# Mutating a helical minibinder against DinB

The binder covered a surface of the bacterial damage-inducible protein DinB where helices and loops brought acidic, basic and hydrophobic side chains close together. Two helices of the 66-residue minibinder lay against this patch. All structures and effects on binding described here were computed, not measured.

Target sequence: MNTETNFLTIVTESFKGMKKQAESAMEQLSLEELHYTPNGESNSIAVLVKHMSGNLKSRFSSFLTEDGEKPDRRRDEEFIGAFKSKEELLRTWNAGWNILFETLDDMTDDDLARTITIRSEPYSAINAIQRAVIHQSGHVGQIVYIAKMIKGDSWQTLSIARGQSEKFTDSHSAQYKK

Starting binder: NDDDDDDDEYREYLRKEIEEAMKNHTEGHEEAMEEAGDNEKKKKRLRKIHRNVMRFFREQLKRLFQ

In silico complex, binder last:
């Protein structure tokens, strides 16, 4: 019935939620800490930001009309996450998300069943969006984990500050009263 | 090889971006060291992080021109 309309609303809220979760983690870190590489095989948060933004740009620019692997995408460069400031990092971060949100906001229910391609392989638009949820959510988890590792005892909980869960619960519940 | 040689322009752009990042990170590190004052434990942590970050940037520059 309105499953596609409900899907676009629900998935948009899911993306907004994971975006905010990652931002709360990154806000606690200095520019240097955002670039800290835990070991030779792990990516810094800065590299993850570059990779996530590049992925969103590739998948969702002209989402319904162009292949999801753009010819100008430079995957190797995504691992050269070298930001000069937190402001530059956040601009890159937001640029990818803005493309996604503008795409989802412009879509209709009928668009969800359309066939698109990623590297010439066919996907329904809804399946391609779900693929992006899985991919971005996994990297948000990595960002949060690395941030917690760096901050140790000074870490603030992403959704609710440590020791303040009762205040959040009361406020959150009040917004759902009839 | 079938690539055009304009990749040199792109590599030069990336080199400049990384070198500017290294400069900005060094300036920020120096400011953080000043703010730490006599807190030797914090300064030791700041130095560890800064060395890690600068090693990463130097490795990226090296890979860019191989």
């Amino acid at each position: 019935m309105n499953t596609e309309t409900n899907f676009l609303t629900i998935v948009t809220e899911s993306f907004k939620g994971m975006k905010k979760q990652a931002e709360s983690a990154m806000e606690q870190l200095s520019l240097e800490e955002l670039h800290y590489t835990p070991n030779g095989e792990s990516n810094s948060i800065a590299v993850l930001v570059k990779h996530m933004s590049g992925n969103l740009k590739s998948r969702f620019s002209s989402f319904l009309t162009e292949d999801g692997e753009k010819p100008d995408r430079r995957r190797d460069e995504e691992f050269i996450g070298a930001f000069k400031s937190k402001e530059e990092l956040l601009r890159t971060w937001n640029a990818g998300w803005n493309i996604l949100f503008e795409t989802l906001d412009d879509m209709t229910d009928d668009d969800l069943a359309r066939t698109i391609t990623i590297r010439s392989e066919p996907y329904s638009a809804i399946n391609a969006i779900q693929r992006a949820v899985i991919h971005q959510s996994g990297h948000v988890g990595q960002i949060v984990y690395i941030a917690k590792m760096i901050k140790g005892d000074s870490w603030q909980t992403l959704s609710i500050a440590r020791g303040q869960s009762e205040k959040f619960t009361d406020s959150h519940s009040a917004q759902y009263k009839k | 090889n079938d690539d055009d040689d304009d990749d040199d322009e792109y590599r030069e752009y990336l080199r400049k971006e990384i070198e500017e990042a290294m400069k900005n990170h060094t300036e920020g590190h120096e400011e953080a060291m000043e703010e730490a004052g006599d807190n030797e434990k914090k300064k030791k942590r700041l130095r560890k992080i800064h060395r890690n970050v600068m090693r990463f940037f130097r490795e990226q520059l090296k890979r860019l021109f191989q």

Every mutation was made in the binder. Each mutant was compared with the parent sequence, the best design up to that point, and its mutations were carried forward only where stated.

## Tyr10→Met

Tyr10, in the binder's first helix, packed against target Arg74 and Glu77. Methionine here was predicted to be very harmful, and the mutant could not be placed reliably on DinB. A flexible chain may be a poor substitute for a flat ring lying against long, charged side chains.

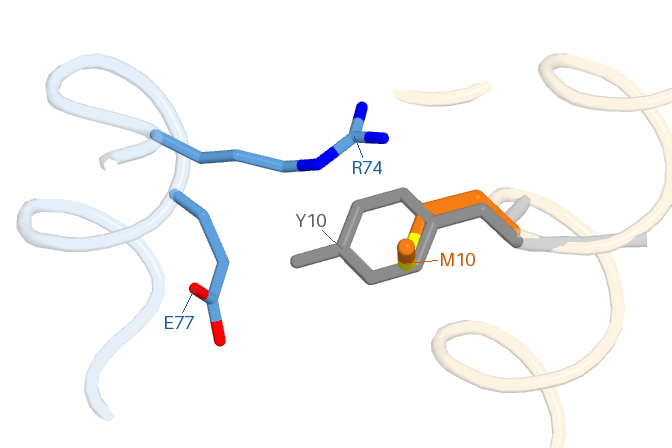
Tyr10→Met, laid onto the parent's pose near target Arg74 and Glu77, with the old side chain gray, the new one orange and target residues blue. Throughout, dashed lines are the polar contacts of just the one model drawn; the discussion ignores those that don't recur across predictions.

## Leu14→Phe

One turn along, Leu14 rested against target Glu77. Changing it to phenylalanine proved very harmful in the prediction. No dependable binding mode emerged, perhaps because the rigid ring did not fit the space leucine had filled.

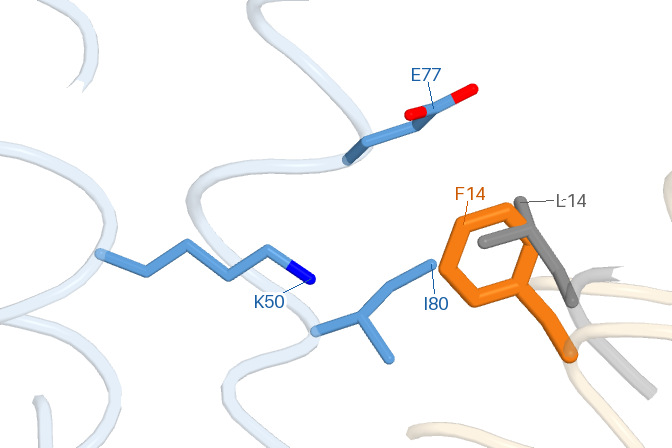
Leu14→Phe with target Lys50, Glu77 and Ile80.

## His50→Met

His50, in the second helix, packed on target Glu32 and formed a hydrogen bond with it. The predicted effect of methionine was severely harmful, leaving the binder's placement uncertain. Its side chain cannot donate a hydrogen bond, so the carboxylate probably lost an important partner.

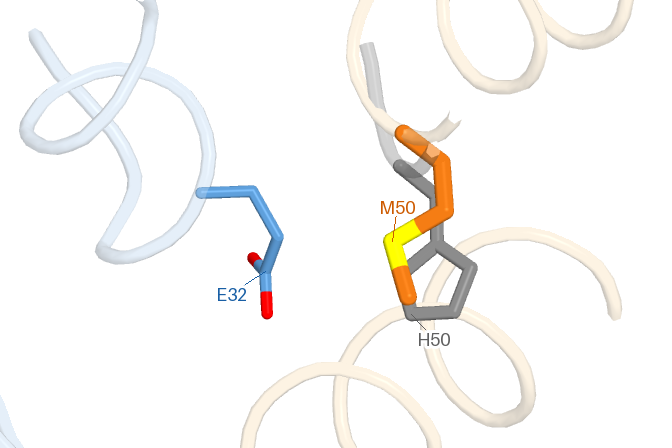
His50→Met beside target Glu32.

## Gln60→Lys

Near the end of the second helix, Gln60 lay against target Ile80. Lysine was predicted to be helpful, and this mutant became the parent sequence. Lys60 kept the packing and added hydrogen bonds to the backbone of target Phe79 and Ile80, while binder Leu14 also reached Ile80. Lysine probably suited the site because its hydrocarbon stem can cover a hydrophobic residue while its amino group reaches backbone carbonyls.

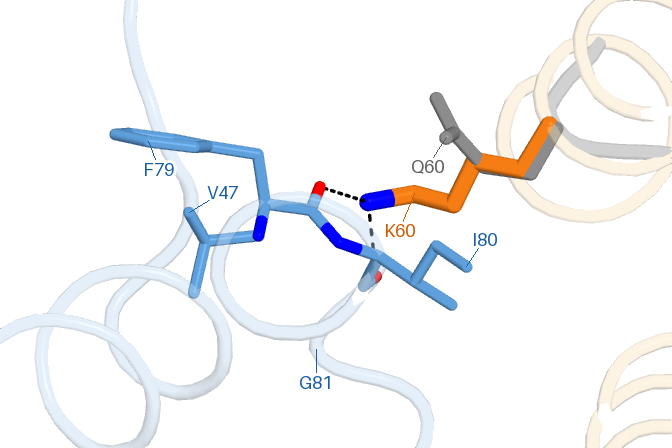
Gln60→Lys near target Phe79 and Ile80, with the old binder laid onto the new pose.

## Arg45→Trp

In the new parent sequence, Arg45 of the second helix formed a salt bridge with target Glu33. Tryptophan was predicted to be strongly harmful. It made hydrogen bonds to target Glu33 and Ser154 and packed on Ile150, Asp153 and Ser154, but these neutral contacts apparently could not replace the charge pair.

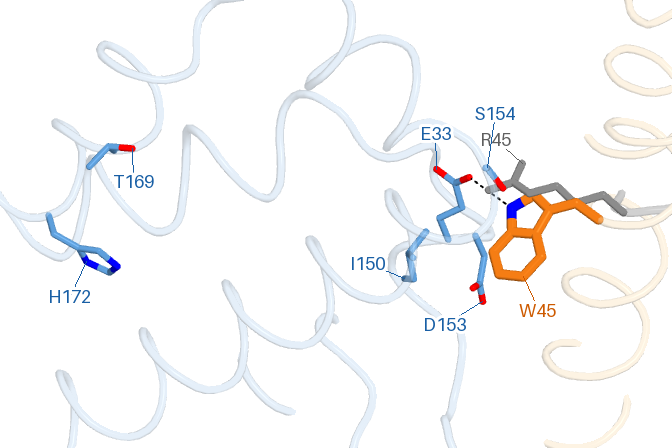
Arg45→Trp with target Glu33, Ile150, Asp153 and Ser154.

## Lys42→Arg + Asn52→Leu + Val53→Asn + Phe56→Leu

In the second helix, Lys42 had no lasting contact, whereas Asn52 packed on target Tyr36 and hydrogen-bonded to the Thr37 backbone. Val53 touched target Glu32 and His35, and Phe56 touched Thr37 and Gly40. Together the mutations were predicted to be very harmful, and no reliable complex resulted. Losing Asn52's hydrogen bond or making position 53 polar could have contributed, but neither was tested alone.

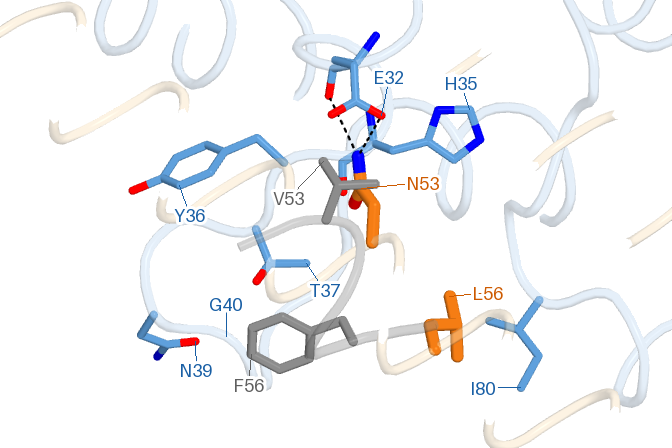
Val53→Asn and Phe56→Leu with target Glu32, His35, Thr37 and Gly40.

## Lys41→Gln + Arg45→Ser + Asn52→Tyr + Val53→Asn

Binder Lys41 lay against target Glu166, Arg45 paired with Glu33, Asn52 held the Tyr36–Thr37 loop, and Val53 met Glu32 and His35. The computed outcome was again severely harmful, with no well-defined placement. Two positive charges near acidic residues had gone, along with the small side chains at 52 and 53, so the blame could not be divided.

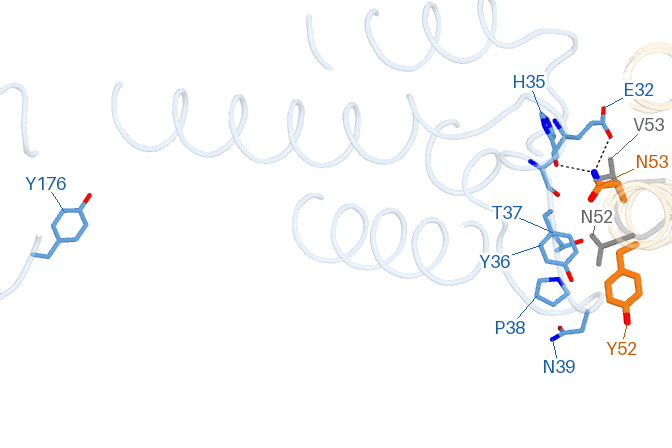
Val53→Asn and Asn52→Tyr with target Glu32, His35, Tyr36 and Thr37.

## Leu14→Ala + Lys42→Arg + His50→Phe + Phe57→Leu

Binder Leu14 covered target Glu77 and Ile80, Lys42 had no steady partner, His50 bonded to Glu32, and Phe57 packed on His35 and Ala82. This set was predicted to be highly harmful, and the binder's position became uncertain. Phenylalanine, like methionine, could not supply His50's hydrogen bond, although the smaller residues at 14 and 57 may also have mattered.

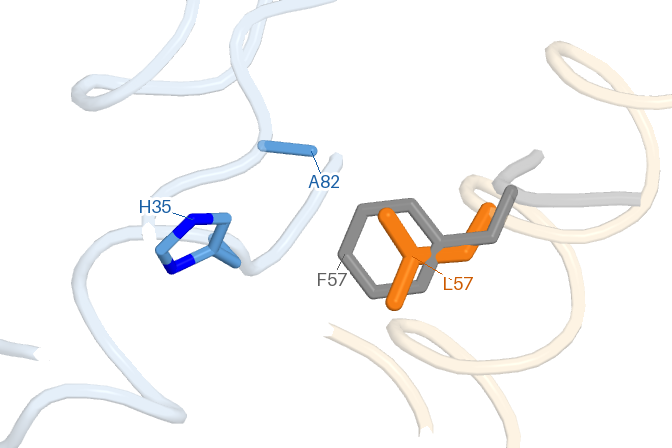
Phe57→Leu beside target His35 and Ala82.

## Leu14→Asn + His25→Trp + Arg45→Asn + Ile49→His

His25, in the binder's first helix, packed on target Leu31, Glu32 and His35 and hydrogen-bonded to Glu32 and the Phe83 backbone. Binder Ile49 touched target Glu32 and Tyr36, Leu14 touched Glu77 and Ile80, and Arg45 paired with Glu33. The combination was very harmful in the prediction, and the binder adopted a different pose. Trp25 now lay on target Ser14 and Val133, Asn45 and His49 met Ile10, His49 bonded to Ser14, and Asn14 grazed Tyr145. Changing so much of the binding face had probably spoiled the original fit.

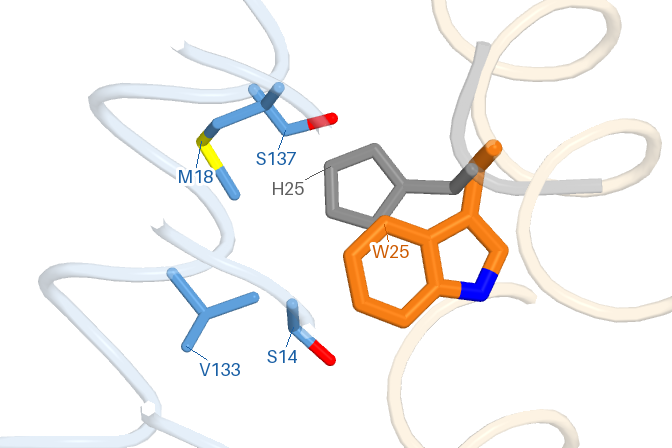
His25→Trp near target Ser14 and Val133, with the old binder laid onto the new pose.

## Lys60→Ile

Binder Lys60 packed on target Ile80 and bonded to the backbone there and at Phe79. Isoleucine was predicted to be very harmful, giving no trustworthy complex. Unlike glutamine and lysine, it is short, branched and without a polar tip, which suggested that hydrophobicity alone was insufficient.

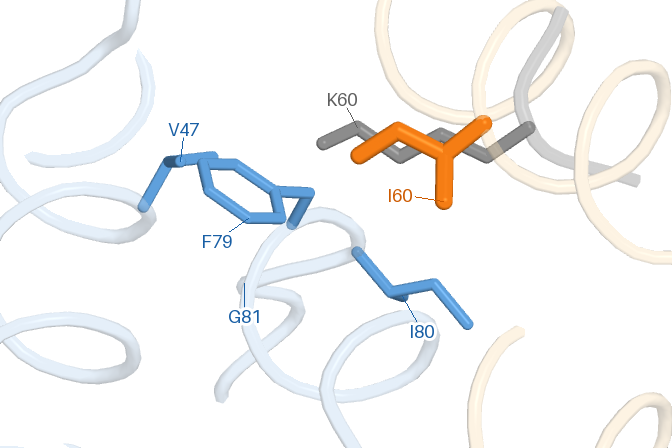
Lys60→Ile, laid onto the parent's pose near target Phe79 and Ile80.

## Val53→Gly

Binder Val53 sat against target Glu32 and His35. With glycine, the modelled effect was severely harmful and the binder found no settled position. Removing the side chain probably left a gap, and glycine also tends to destabilize helices.

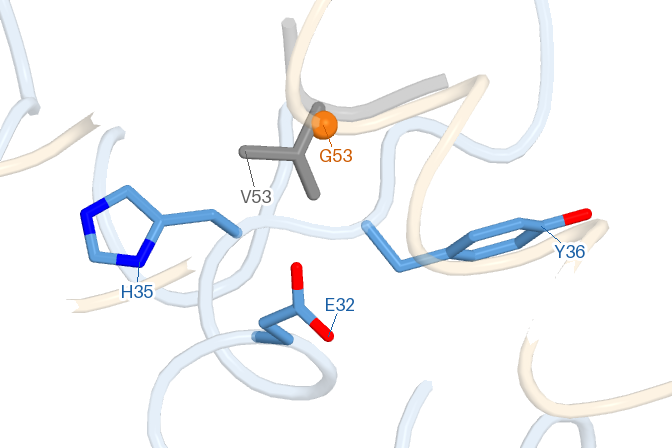
Val53→Gly with target Glu32, His35 and Tyr36.

## Lys44→His

Lys44, in the second helix, had no persistent contact with DinB. Histidine was predicted to be harmful, though less so than the preceding losses. It made no steady contact either, so the contacts did not explain the result.

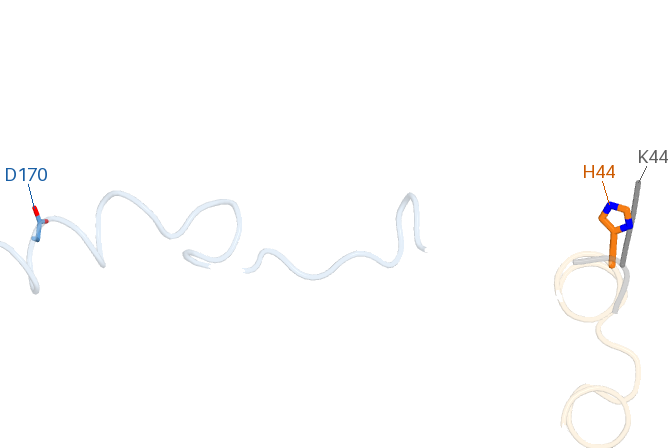
Lys44→His near target Asp170.

## Ala21→Ile + His25→Asn + Lys41→Arg + Lys60→Trp

Binder Ala21 fitted against target Ala82 and Lys84, His25 bridged Glu32 and Phe83, Lys41 touched Glu166, and Lys60 bonded to the Phe79–Ile80 backbone. The prediction for this mutant was strongly harmful, with no credible binding mode. Crowding at 21 or 60 and loss of the ring at 25 were all plausible causes.

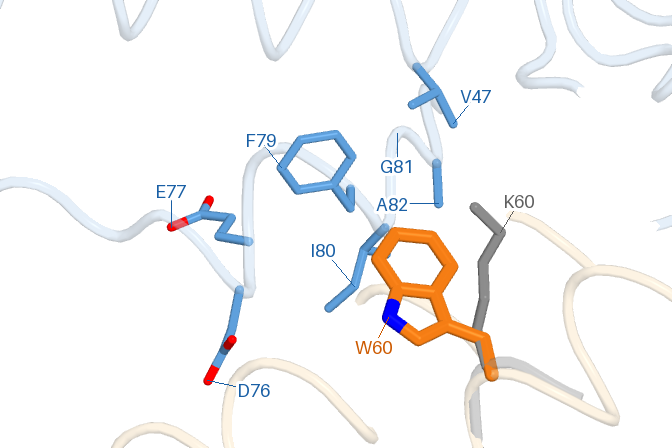
Lys60→Trp, laid onto the parent's pose near target Phe79, Ile80 and Gly81.

## Ile49→Thr

Ile49, in the second helix, packed on target Glu32 and Tyr36. Threonine was predicted to be very harmful, and the complex could no longer be modelled with confidence. Although also branched, it is smaller and more polar, and probably covered the tyrosine less well.

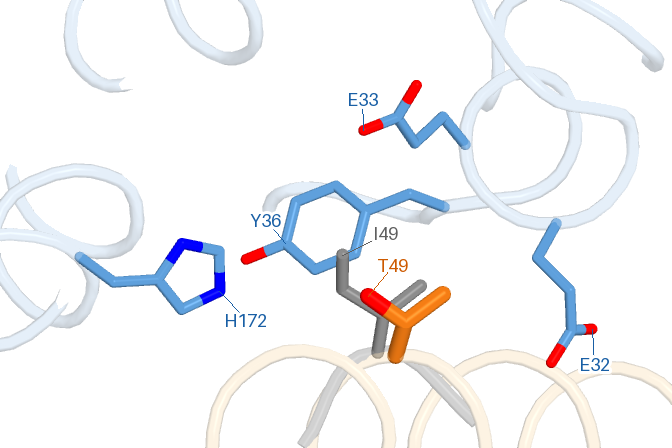
Ile49→Thr, laid onto the parent's pose near target Glu32, Glu33 and Tyr36.

## His25→Tyr

Binder His25 lay on target Leu31, Glu32 and His35, with hydrogen bonds to Glu32 and the Phe83 backbone. Tyrosine was predicted to be harmless, bringing no clear gain, and was not kept. It preserved the packing and the Phe83 bond while bonding to His35 instead of Glu32. Elsewhere, binder Ala21 lost contact with target Ala82, Asn24 its packing on Lys84, and Lys60 its bond to Phe79. A different polar ring could apparently do much the same job.

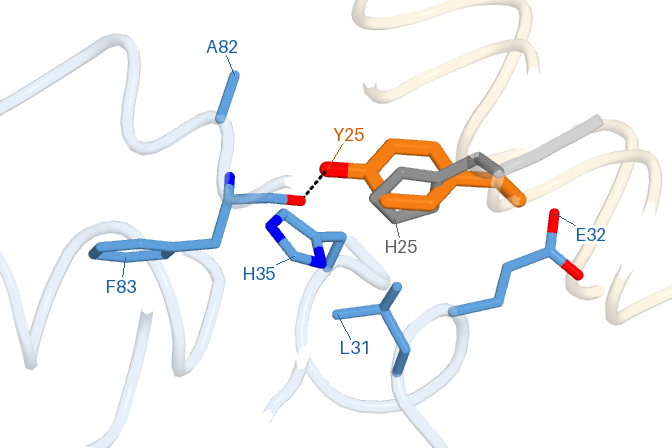
His25→Tyr with target Leu31, Glu32, His35 and Phe83.

## Asn24→Ala + His29→Arg + Lys43→Arg + Phe56→Asn

Binder Asn24 packed on target Lys84 and bonded to its backbone, His29 only brushed Glu32, Lys43 had no steady partner, and Phe56 lay on Thr37 and Gly40. This combination was predicted to be helpful and became the parent sequence.

Asn56 packed on target Thr37 and gained a hydrogen bond to it. Ala24 retained only the packing on Lys84, neither arginine added a contact, and Lys60 lost its bond to Phe79. A small polar residue may suit the Thr37 loop better than a phenyl ring, but no mutant isolated that change.

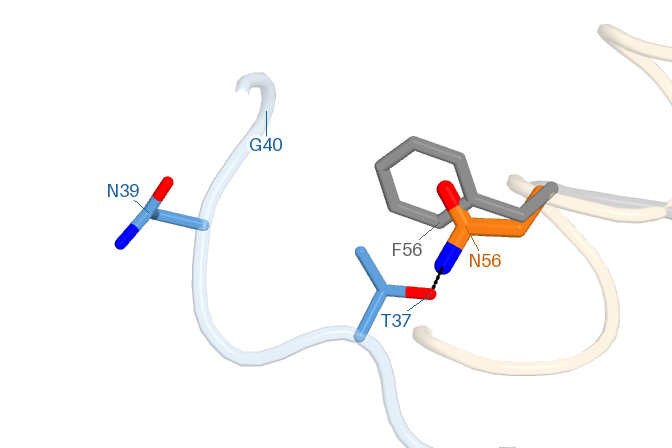
Phe56→Asn with target Thr37, Asn39 and Gly40.

## Gly28→Ser

Gly28, in the first helix, made no lasting contact with the target. Serine was harmless in the prediction and was not adopted. It merely grazed target Leu31 and Glu32, probably too lightly to matter.

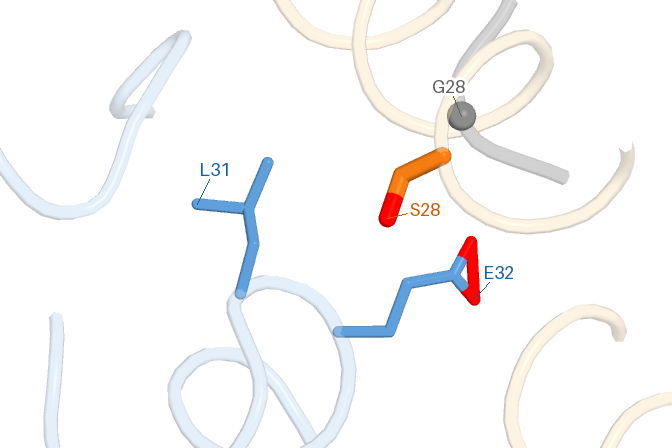
Gly28→Ser near target Leu31 and Glu32.

## Glu12→Gln

Glu12, also in the first helix, had no steady partner on DinB. Glutamine was predicted to be harmless, and the parent sequence was retained. Gln12 likewise stayed clear of the target, which probably explained the tolerance. Elsewhere, binder Asn52 gained packing on target Thr37, and Arg45 was no longer close to the like charge of target Lys151.

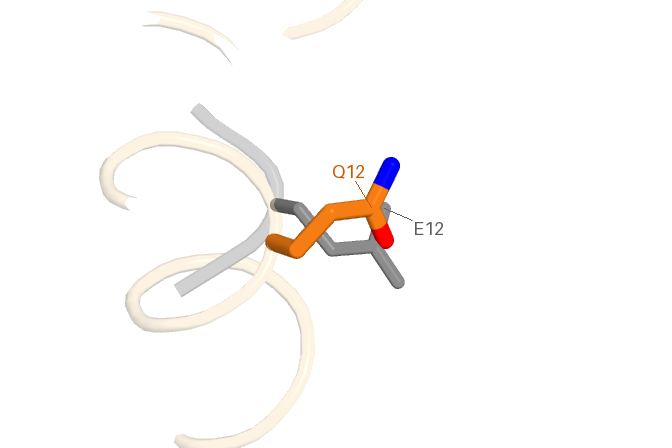
Gln in place of binder Glu12, with no target residue near enough to be drawn.

## What DinB wants from a binder

The best design carried Asn24→Ala + His29→Arg + Lys43→Arg + Phe56→Asn + Gln60→Lys. It was predicted to bind better than the starting binder, with a confidently modelled interface.

Final binder: NDDDDDDDEYREYLRKEIEEAMKAHTEGREEAMEEAGDNEKKRKRLRKIHRNVMRNFREKLKRLFQ

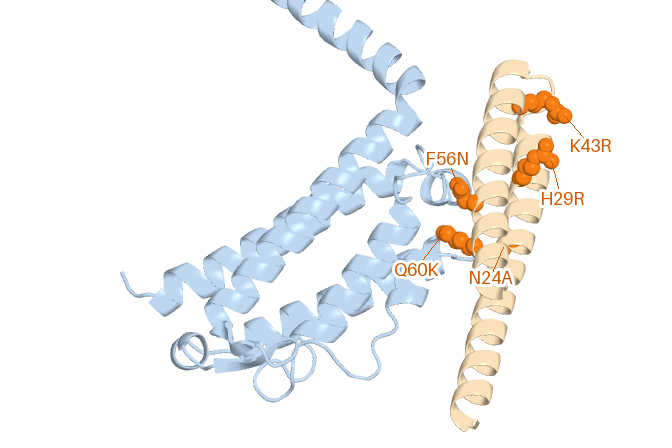
The final complex, with the target pale blue, the binder pale orange and side chains that differ from the start as orange spheres.

Around target Glu32, Glu33, His35 and Tyr36, the predictions favored hydrogen bonding surrounded by close packing. On the binder, this meant a polar ring at 25 (histidine or tyrosine), histidine at 50 for Glu32, arginine at 45 for Glu33, and branched hydrophobic residues at 49 and 53. Binder Asn52 and Asn56 bonded to target Thr37 and Phe57 covered His35 and Ala82, although these positions were never varied alone.

Along the target stretch from Arg74 to Ile80, the predictions favored binder Tyr10, Leu14 and a long, polar-tipped residue at 60, with lysine preferred to glutamine. They argued against removing the charge at 45 or the hydrogen-bond donor at 50, shrinking 49 or 53, enlarging 14, or placing methionine at 10 or isoleucine at 60. Positions 12 and 28 tolerated modest changes, but Lys44 showed that even a residue without steady contacts could matter to predicted binding.